Sequence variants of a minibinder against a C2H2-type domain-containing protein

The target is a C2H2-type domain-containing protein from Nitrospirota, or possibly one domain of it.

Target sequence: MTQIIRSGAFLQQCWSVHPLCVQIKRMAGDRTLVLICTSCKSAHHLALGMVTPQESAAQAPTGSAAGGAADRGAALLTDCVARHQAALTLRDMDVFQDLVRFRCAECRRHYEVTVSSFETHQR

Starting binder sequence: NELVELSAFWMRFIDEFIGQMKRIVERKKRRNPAYARAERLIEEYERAPAREKLALFERVERELKRLMRAERG

The two are predicted to dock like this:
Amino acid sequence: MTQIIRSGAFLQQCWSVHPLCVQIKRMAGDRTLVLICTSCKSAHHLALGMVTPQESAAQAPTGSAAGGAADRGAALLTDCVARHQAALTLRDMDVFQDLVRFRCAECRRHYEVTVSSFETHQR
Amino acid sequence: NELVELSAFWMRFIDEFIGQMKRIVERKKRRNPAYARAERLIEEYERAPAREKLALFERVERELKRLMRAERG
């Protein structure tokens, strides 16, 4: 029996309480990033909006990227998920702003991601 | 009934998160009466039985985000 919860607050709680149990699992074909929590036995589906790659965590995004830059960011994140899944970790999130940040230790790149919708699937 | 017991952790969490949203609404409604709707949803959440609380939690969060987004433009 699976509950579907339409809130990012549940991912935030999983990450806050057991961050090592939160793992990036895969990218779905409609630009949905899937994370799992092995402690809560939950899957967190993030429908991606804008993906902004950054080489430094301290560098604030300007927000004025060209349209091609947004497509490039999503492609880079998808590639990291496919090639460096274990090196990709959740670094920050703000549920009220629908923002999530990831870091890939292999690429040494951060991704700031806007999330258009969250779904938590609780088994 | 089984899911309610297995979700005790999540029930405590959504109560805590409602508390956070309630504090935001109390601050915001002093300058923006549109937040009164979010306050009424929170009150409905507080008096609802456990089986209804998740759906009400989602409604509160959605309304608060809508209001906060409207303020940003």
């Amino acid at each position: 029996m699976t509950q579907i919860i339409r809130s990012g607050a549940f991912l935030q709680q999983c990450w806050s309480v057991h961050p090592l149990c939160v793992q990036i699992k895969r990218m779905a074909g409609d630009r949905t990033l899937v994370l799992i929590c092995t402690s809560c036995k939950s899957a967190h589906h993030l429908a991606l909006g804008m993906v902004t790659p950054q080489e430094s965590a301290a560098q604030a995004p300007t927000g004025s990227a060209a349209g091609g830059a947004a497509d490039r960011g999503a492609a880079l994140l998808t590639d990291c998920v496919a090639r460096h899944q274990a090196a990709l970790t959740l670094r920050d999130m703000d549920v009220f702003q629908d923002l999530v940040r990831f870091r890939c230790a292999e690429c040494r790149r951060h991704y700031e991601v806007t999330v258009s919708s969250f779904e938590t699937h609780q088994r | 009934n089984e899911l309610v017991e297995l979700s005790a952790f999540w029930m405590r969490f959504i109560d805590e998160f409602i508390g956070q949203m309630k504090r935001i609404v109390e601050r915001k409604k002093r300058r923006n009466p549109a937040y009164a709707r979010a306050e009424r949803l929170i009150e409905e959440y507080e008096r609802a039985p456990a089986r209804e609380k998740l759906a009400l939690f989602e409604r509160v969060e959605r309304e608060l985000k809508r209001l906060m987004r409207a303020e940003r433009g």

All structures and changes in binding described here are computed, with none measured in the laboratory.

The first variant makes the change Q20R in the starting design, which serves as the baseline. Binder Q20 lies in helix 1 and has no lasting contact with the target. The variant is predicted to bind worse and is not kept. R20 also stays clear of the target, while other contacts shift: binder L6 reaches target I5, but binder I24 leaves target F96 and binder K65 loses its hydrogen bond to the backbone of target V95. The cost is probably indirect.

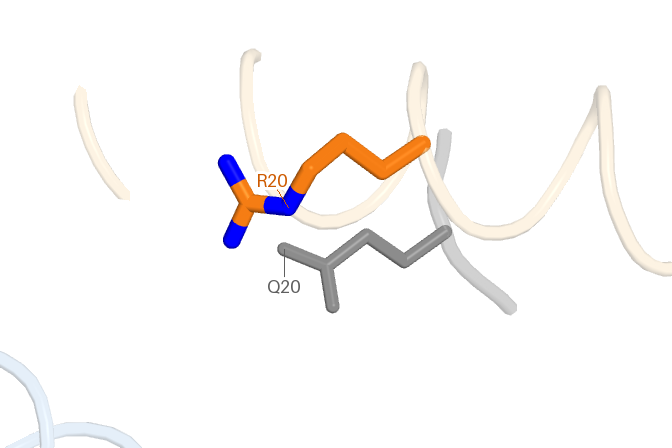
Q20R, with the old side chain gray and the new one orange; target residues, blue in close-ups, are too distant to appear here. These views use one predicted model apiece and draw its polar contacts as dashes; the text follows the consensus of the predictions, so the two can differ.

F57K/R69L alters helix 3, where F57 rests against target F10 and R69 forms a salt bridge with target D98. The pair is predicted to be severely damaging, and the baseline stands. The binder can no longer be placed reliably on the target. A charge introduced at a hydrophobic contact and a charge removed from an ion pair could each contribute.

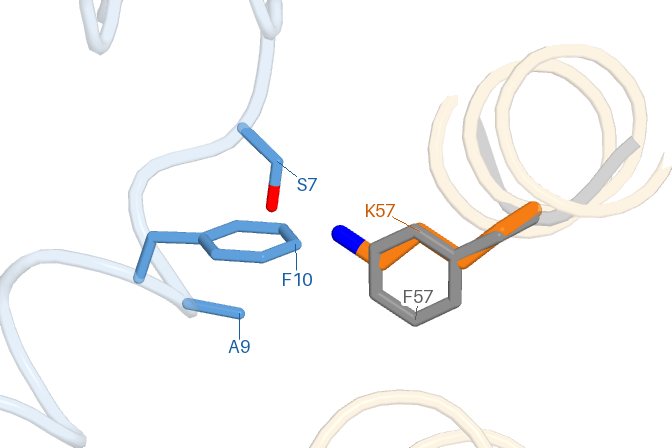
F57K, superimposed on the baseline pose, with target S7, A9 and F10.

In F13M/I14A/F17S/K65F, the three helix 1 residues together cover target A9, F10, Q13, V95 and F96, while binder K65 engages target V95, F96 and D98. This variant ranks far lower and is discarded. Its binding geometry is uncertain. It probably gives up too much hydrophobic surface along with the lysine's polar bonds, although these effects cannot be separated.

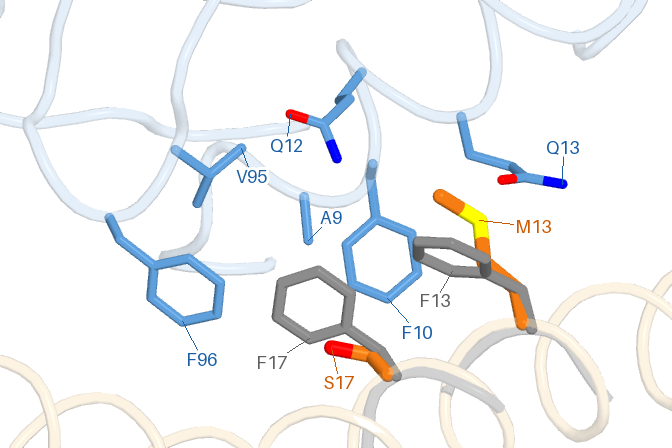
F13M and F17S, overlaid on the baseline pose, with target A9, F10, Q12, Q13, V95 and F96.

K65N changes only that helix 3 lysine, which lies against target V95 and F96, donates a hydrogen bond to the V95 backbone and pairs with target D98. The result is expected to be a much weaker binder and is not retained. No dependable arrangement of the complex emerges. Asparagine is short and neutral, so it presumably replaces neither the packing of the long lysine stem nor the charge at its tip.

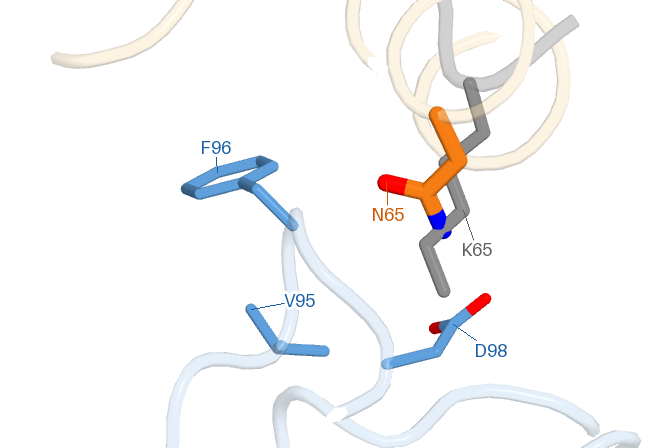
K65N with target V95, F96 and D98.

W10Y/M21Y/K65Y/R72Y introduces tyrosines into helices 1 and 3. Binder W10 contacts target F10, Q13, C14, C40 and Q122, binder M21 and K65 both touch target F96, and binder R72 has no steady partner. The combination is computed to be strongly unfavorable, leaving the baseline unchanged. The binder's placement is unresolved. Losing K65 might be sufficient to explain this, so little can be inferred about the other positions.

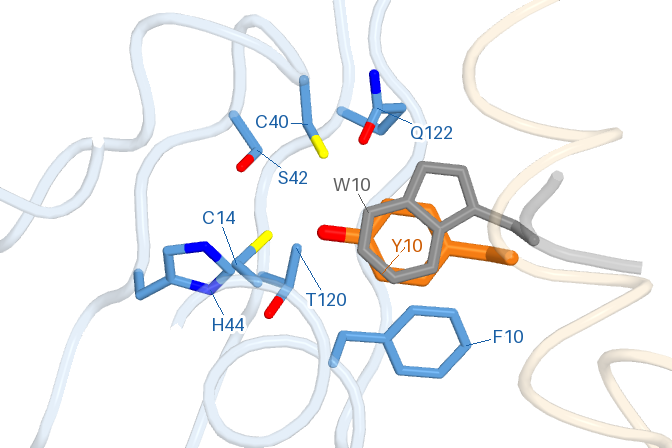
W10Y, set on the baseline pose, with target F10, C14, C40, S42, H44, T120 and Q122.

In I24A/L54M/E58S/L64V, binder I24 (helix 1) and L64 (helix 3) originally touch target F96. Also in helix 3, L54 meets target I5, and E58 hydrogen bonds to the backbone of target R6. The variant ranks lower and is dropped. M54 and V64 keep their partners, but A24 and S58 lose theirs, and binder F13 separates from target A9 and F10. The shorter side chains at 24 and 58 probably cannot reach the target.

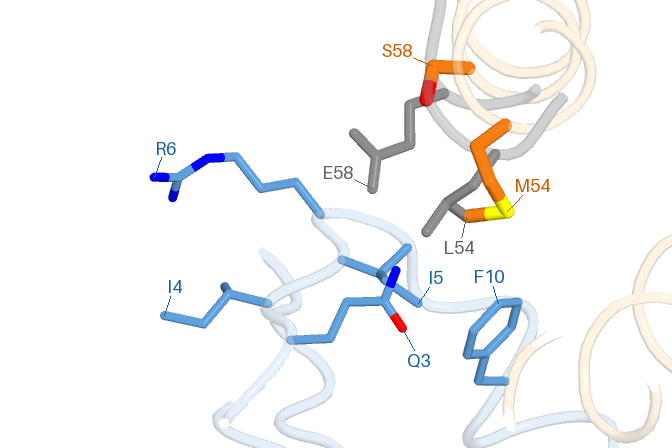
L54M and E58S with target Q3, I4, I5, R6 and F10.

L54M/F57Y replaces the helix 3 residues that contact target I5 and F10, respectively. Predicted binding is worse, so neither change is kept. M54 still meets target I5, whereas Y57 trades the contact with target F10 for a hydrogen bond to target S7. Binder W10 also leaves target Q13, C14 and C40. The added hydroxyl may draw the interface into a poorer fit, though it is not tested alone.

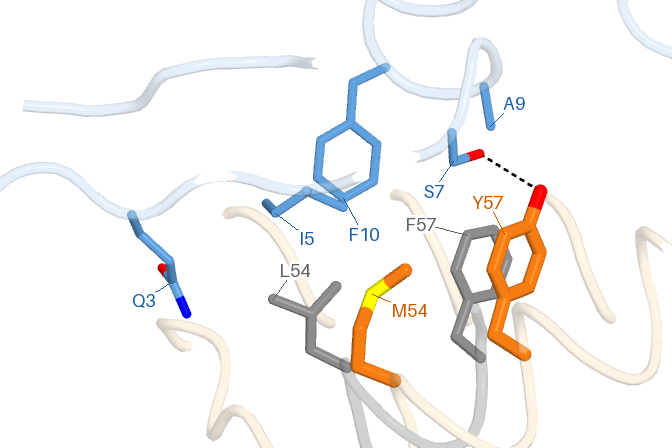
F57Y and L54M with target Q3, I5, S7, A9 and F10.

F17I/K65G changes two residues that share target V95 and F96, with F17 also touching target A9 and K65 pairing with target D98. It is predicted to bind far worse and is set aside. Its contacts cannot be assigned with confidence. Glycine offers none of the lysine's side-chain interactions and tends to destabilize helices, which may mask any effect of the isoleucine.

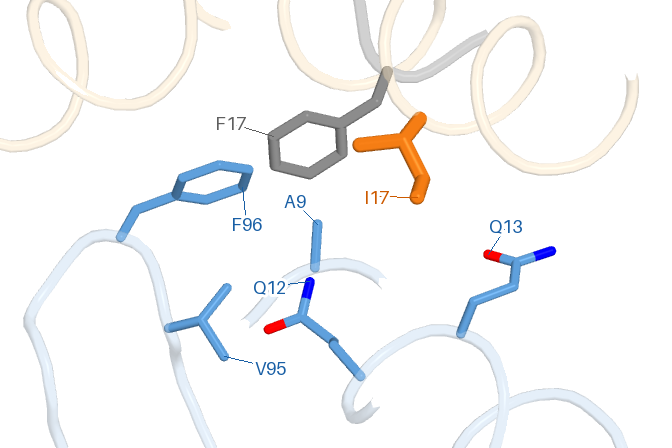
F17I with target A9, Q12, Q13, V95 and F96.

F9I/L54Q/F57M/K65N involves binder F9, which grazes target Q13 and C40 from helix 1, and helix 3 residues that contact target I5, F10, V95, F96 and D98. The set is predicted to be highly damaging, and the baseline holds. No well-defined complex is obtained. Because K65N behaves similarly alone, the other changes need not be responsible.

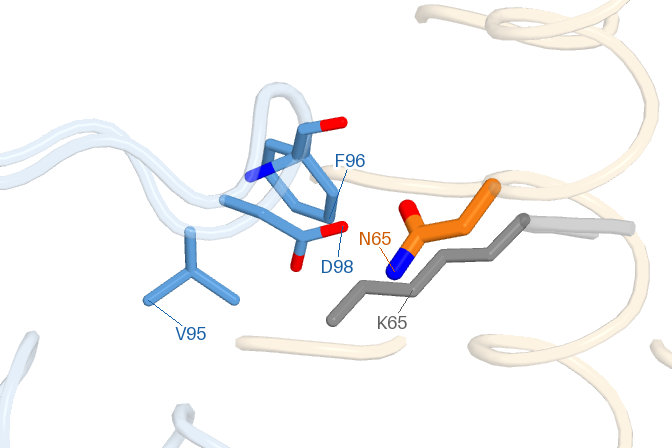
K65N in this combination, with target V95, F96 and D98.

F13W/I24L lies in helix 1, where F13 covers target A9, F10 and Q13, and I24 touches target F96. This variant is expected to be a weaker binder and is not adopted. W13 contacts target Q13 and V17, leaving A9 and F10, and L24 loses target F96. The larger ring may not fit the space that phenylalanine occupies, although the loss at 24 could also matter.

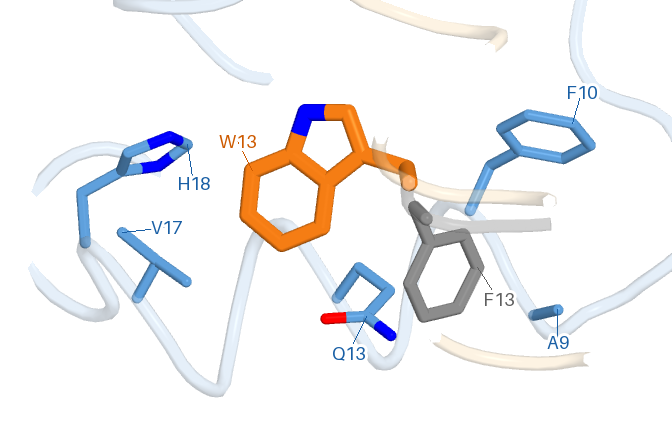
F13W with target A9, F10, Q13, V17 and H18.

W10Q/F13R/I24F/K65V replaces two binder aromatics that lie against target F10 and Q13, and two residues that contact target F96. It ranks far below the baseline, which is retained. The binding mode is undetermined. As in every variant lacking K65, the loss of that residue's interactions with target V95 and D98 is a plausible cause, leaving the other changes hard to judge.

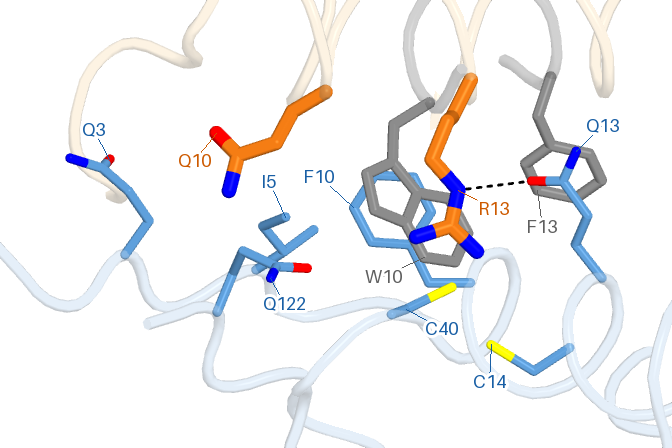
W10Q and F13R with target Q3, I5, F10, Q13, C14, C40 and Q122.

In F17M/R72L, binder F17 starts out against target A9, V95 and F96, while R72 makes no persistent contact. The pair is computed to be unfavorable and is not kept. M17 only brushes target A9 and F96. Binder W10 also loses its hydrogen bond to target Q122, and binder F57 leaves target F10. A flexible methionine probably fills this hydrophobic site less fully than a broad aromatic ring.

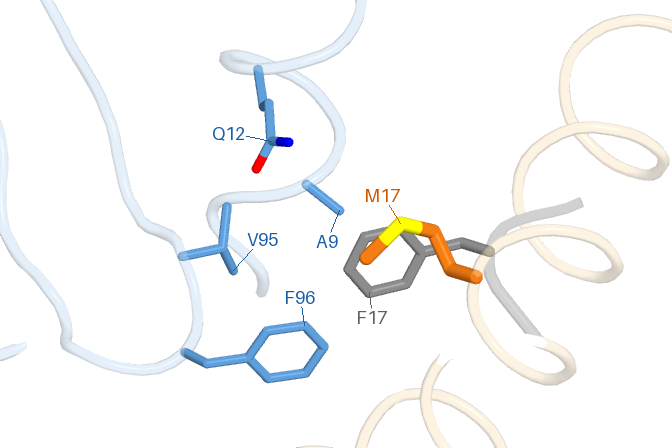
F17M with target A9, Q12, V95 and F96.

L3H/E5V/W10Q/R12E spans the binder's N-terminal loop and helix 1. Of these residues, only W10 engages the target, at F10, Q13, C14, C40 and Q122. The variant is predicted to bind better and becomes the baseline. Q10 keeps the contact with target F10 and the hydrogen bond to target Q122, so tryptophan appears dispensable here. The loop now joins the interface: V5 forms backbone hydrogen bonds with target Q3 and Q122, the unchanged V4 meets target Q3 and I5, and H3 lightly touches target Q3. Binder E12 makes no contact. Recruiting the loop may explain the gain, but no single change can be credited.

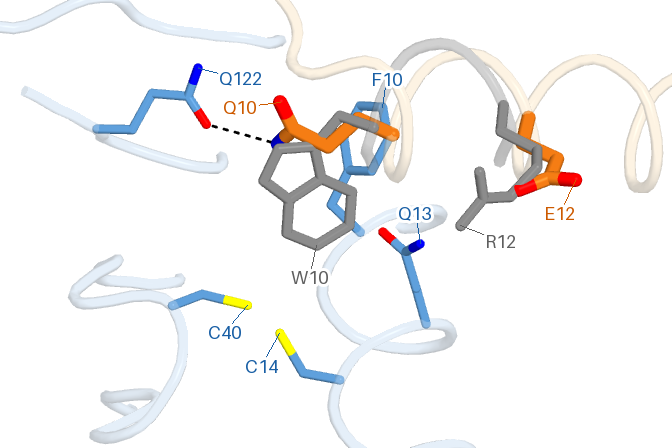
W10Q and R12E with target F10, Q13, C14, C40 and Q122.

F13A removes a helix 1 ring that, in this baseline, contacts target A9 and Q13. The change is predicted to be advantageous and is carried forward. A13 sits against target F10 and Q13, and binder F9, F17 and Q20 gain contacts with target C40, Q12 and F96, respectively. Binder V5 loses its bond to target Q3, and binder K65 its packing against target F96. A small side chain probably lets the helix settle more closely, consistent with the lower rank of the earlier variant containing F13W.

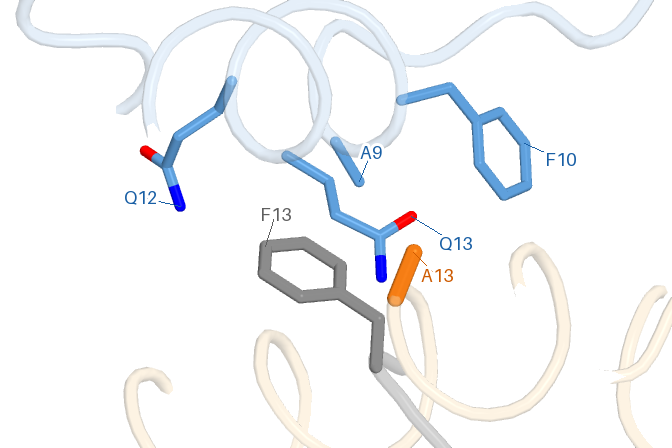
F13A with target A9, F10, Q12 and Q13.

V4I/E16N changes a loop valine that touches target Q3 and a helix 1 glutamate with no steady partner. The variant ranks higher and replaces the baseline. Binder I4 contacts both Q3 and I5 on the target strand, N16 hydrogen bonds to target Q13, and binder F9 adds target C14. Either the extra carbon of isoleucine or the amide, which can both donate and accept hydrogen bonds, could underlie the improvement.

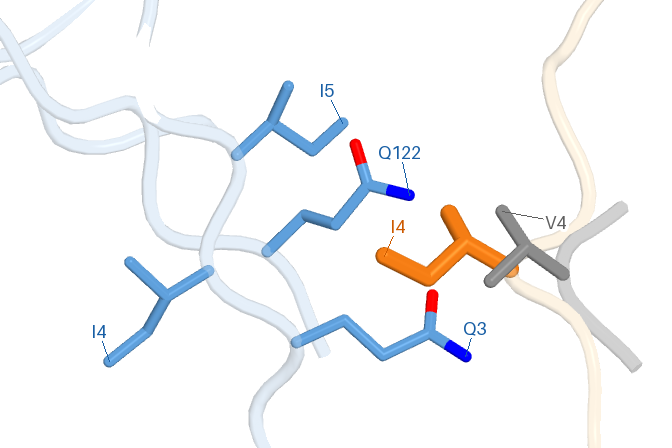
V4I with target Q3, I4, I5 and Q122.

A8P/E52D affects residues in helices 1 and 3 that have no sustained contact with the target. The changes are predicted to be tolerated, ranking about level with the baseline, which stays in place. Neither new residue reaches the target. Proline often disrupts helices but may be accommodated this close to the start of one.

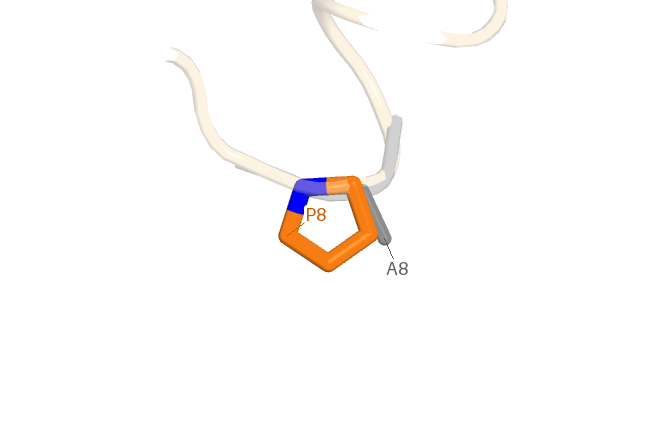
A8P, with no target residue near enough to be drawn.

In E2H/E52D/E58L/M68L, binder E2 in the loop and E52 in helix 3 lack target partners. Further along helix 3, E58 now only skims target I5 and R6, and M68 rests on target F96. The combination is computed to be favorable and is adopted. H2 and D52 remain unengaged, L58 lightly touches target I5, R6 and S7, and L68 keeps target F96. Binder H3 gains a backbone hydrogen bond to target Q3, while binder F57 loses a contact with target S7. Leucine may suit these helical sites, but the contacts do not clearly explain the gain.

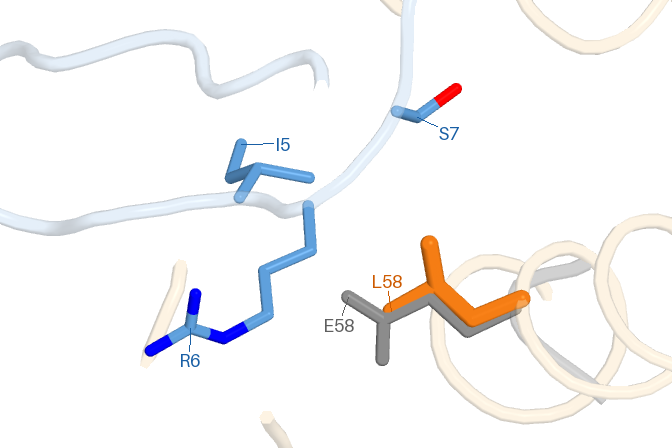
E58L with target I5, R6 and S7.

This last variant is the best design overall and carries E2H/L3H/V4I/E5V/W10Q/R12E/F13A/E16N/E52D/E58L/M68L. It is predicted to bind far better than the starting design, with a confidently modelled interface.

Final binder sequence: NHHIVLSAFQMEAIDNFIGQMKRIVERKKRRNPAYARAERLIEEYERAPARDKLALFLRVERELKRLLRAERG

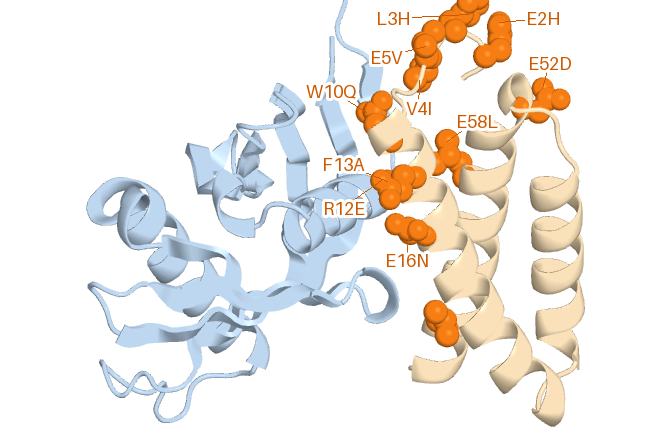
The whole final complex, with the target pale blue, the binder pale orange and side chains that differ from the start as orange spheres.

The predictions favor a binder that surrounds target F96 with hydrophobic side chains, here F17, M21, I24, L64 and L68, preferably with an aromatic ring at 17. Beside this cluster they favor lysine at 65, which bonds to the backbone of target V95 and pairs with target D98, supported by binder R69 and R72. Around target F10 and Q13, the favored helix 1 has a small residue at 13, hydrophobic F9 and I14, and amides at 10, 16 and 20 that hydrogen bond to target Q122, Q13 and Q12, respectively. The favored N-terminal loop lies against target Q3 and I5, using a backbone hydrogen bond and a branched hydrophobic residue at binder position 4. The clearest change to avoid is replacing K65. Bulk at 13 and arginine at 20 are also disfavored, as are replacements of binder F17, I24 and F57, although the evidence for those three comes only from combined changes.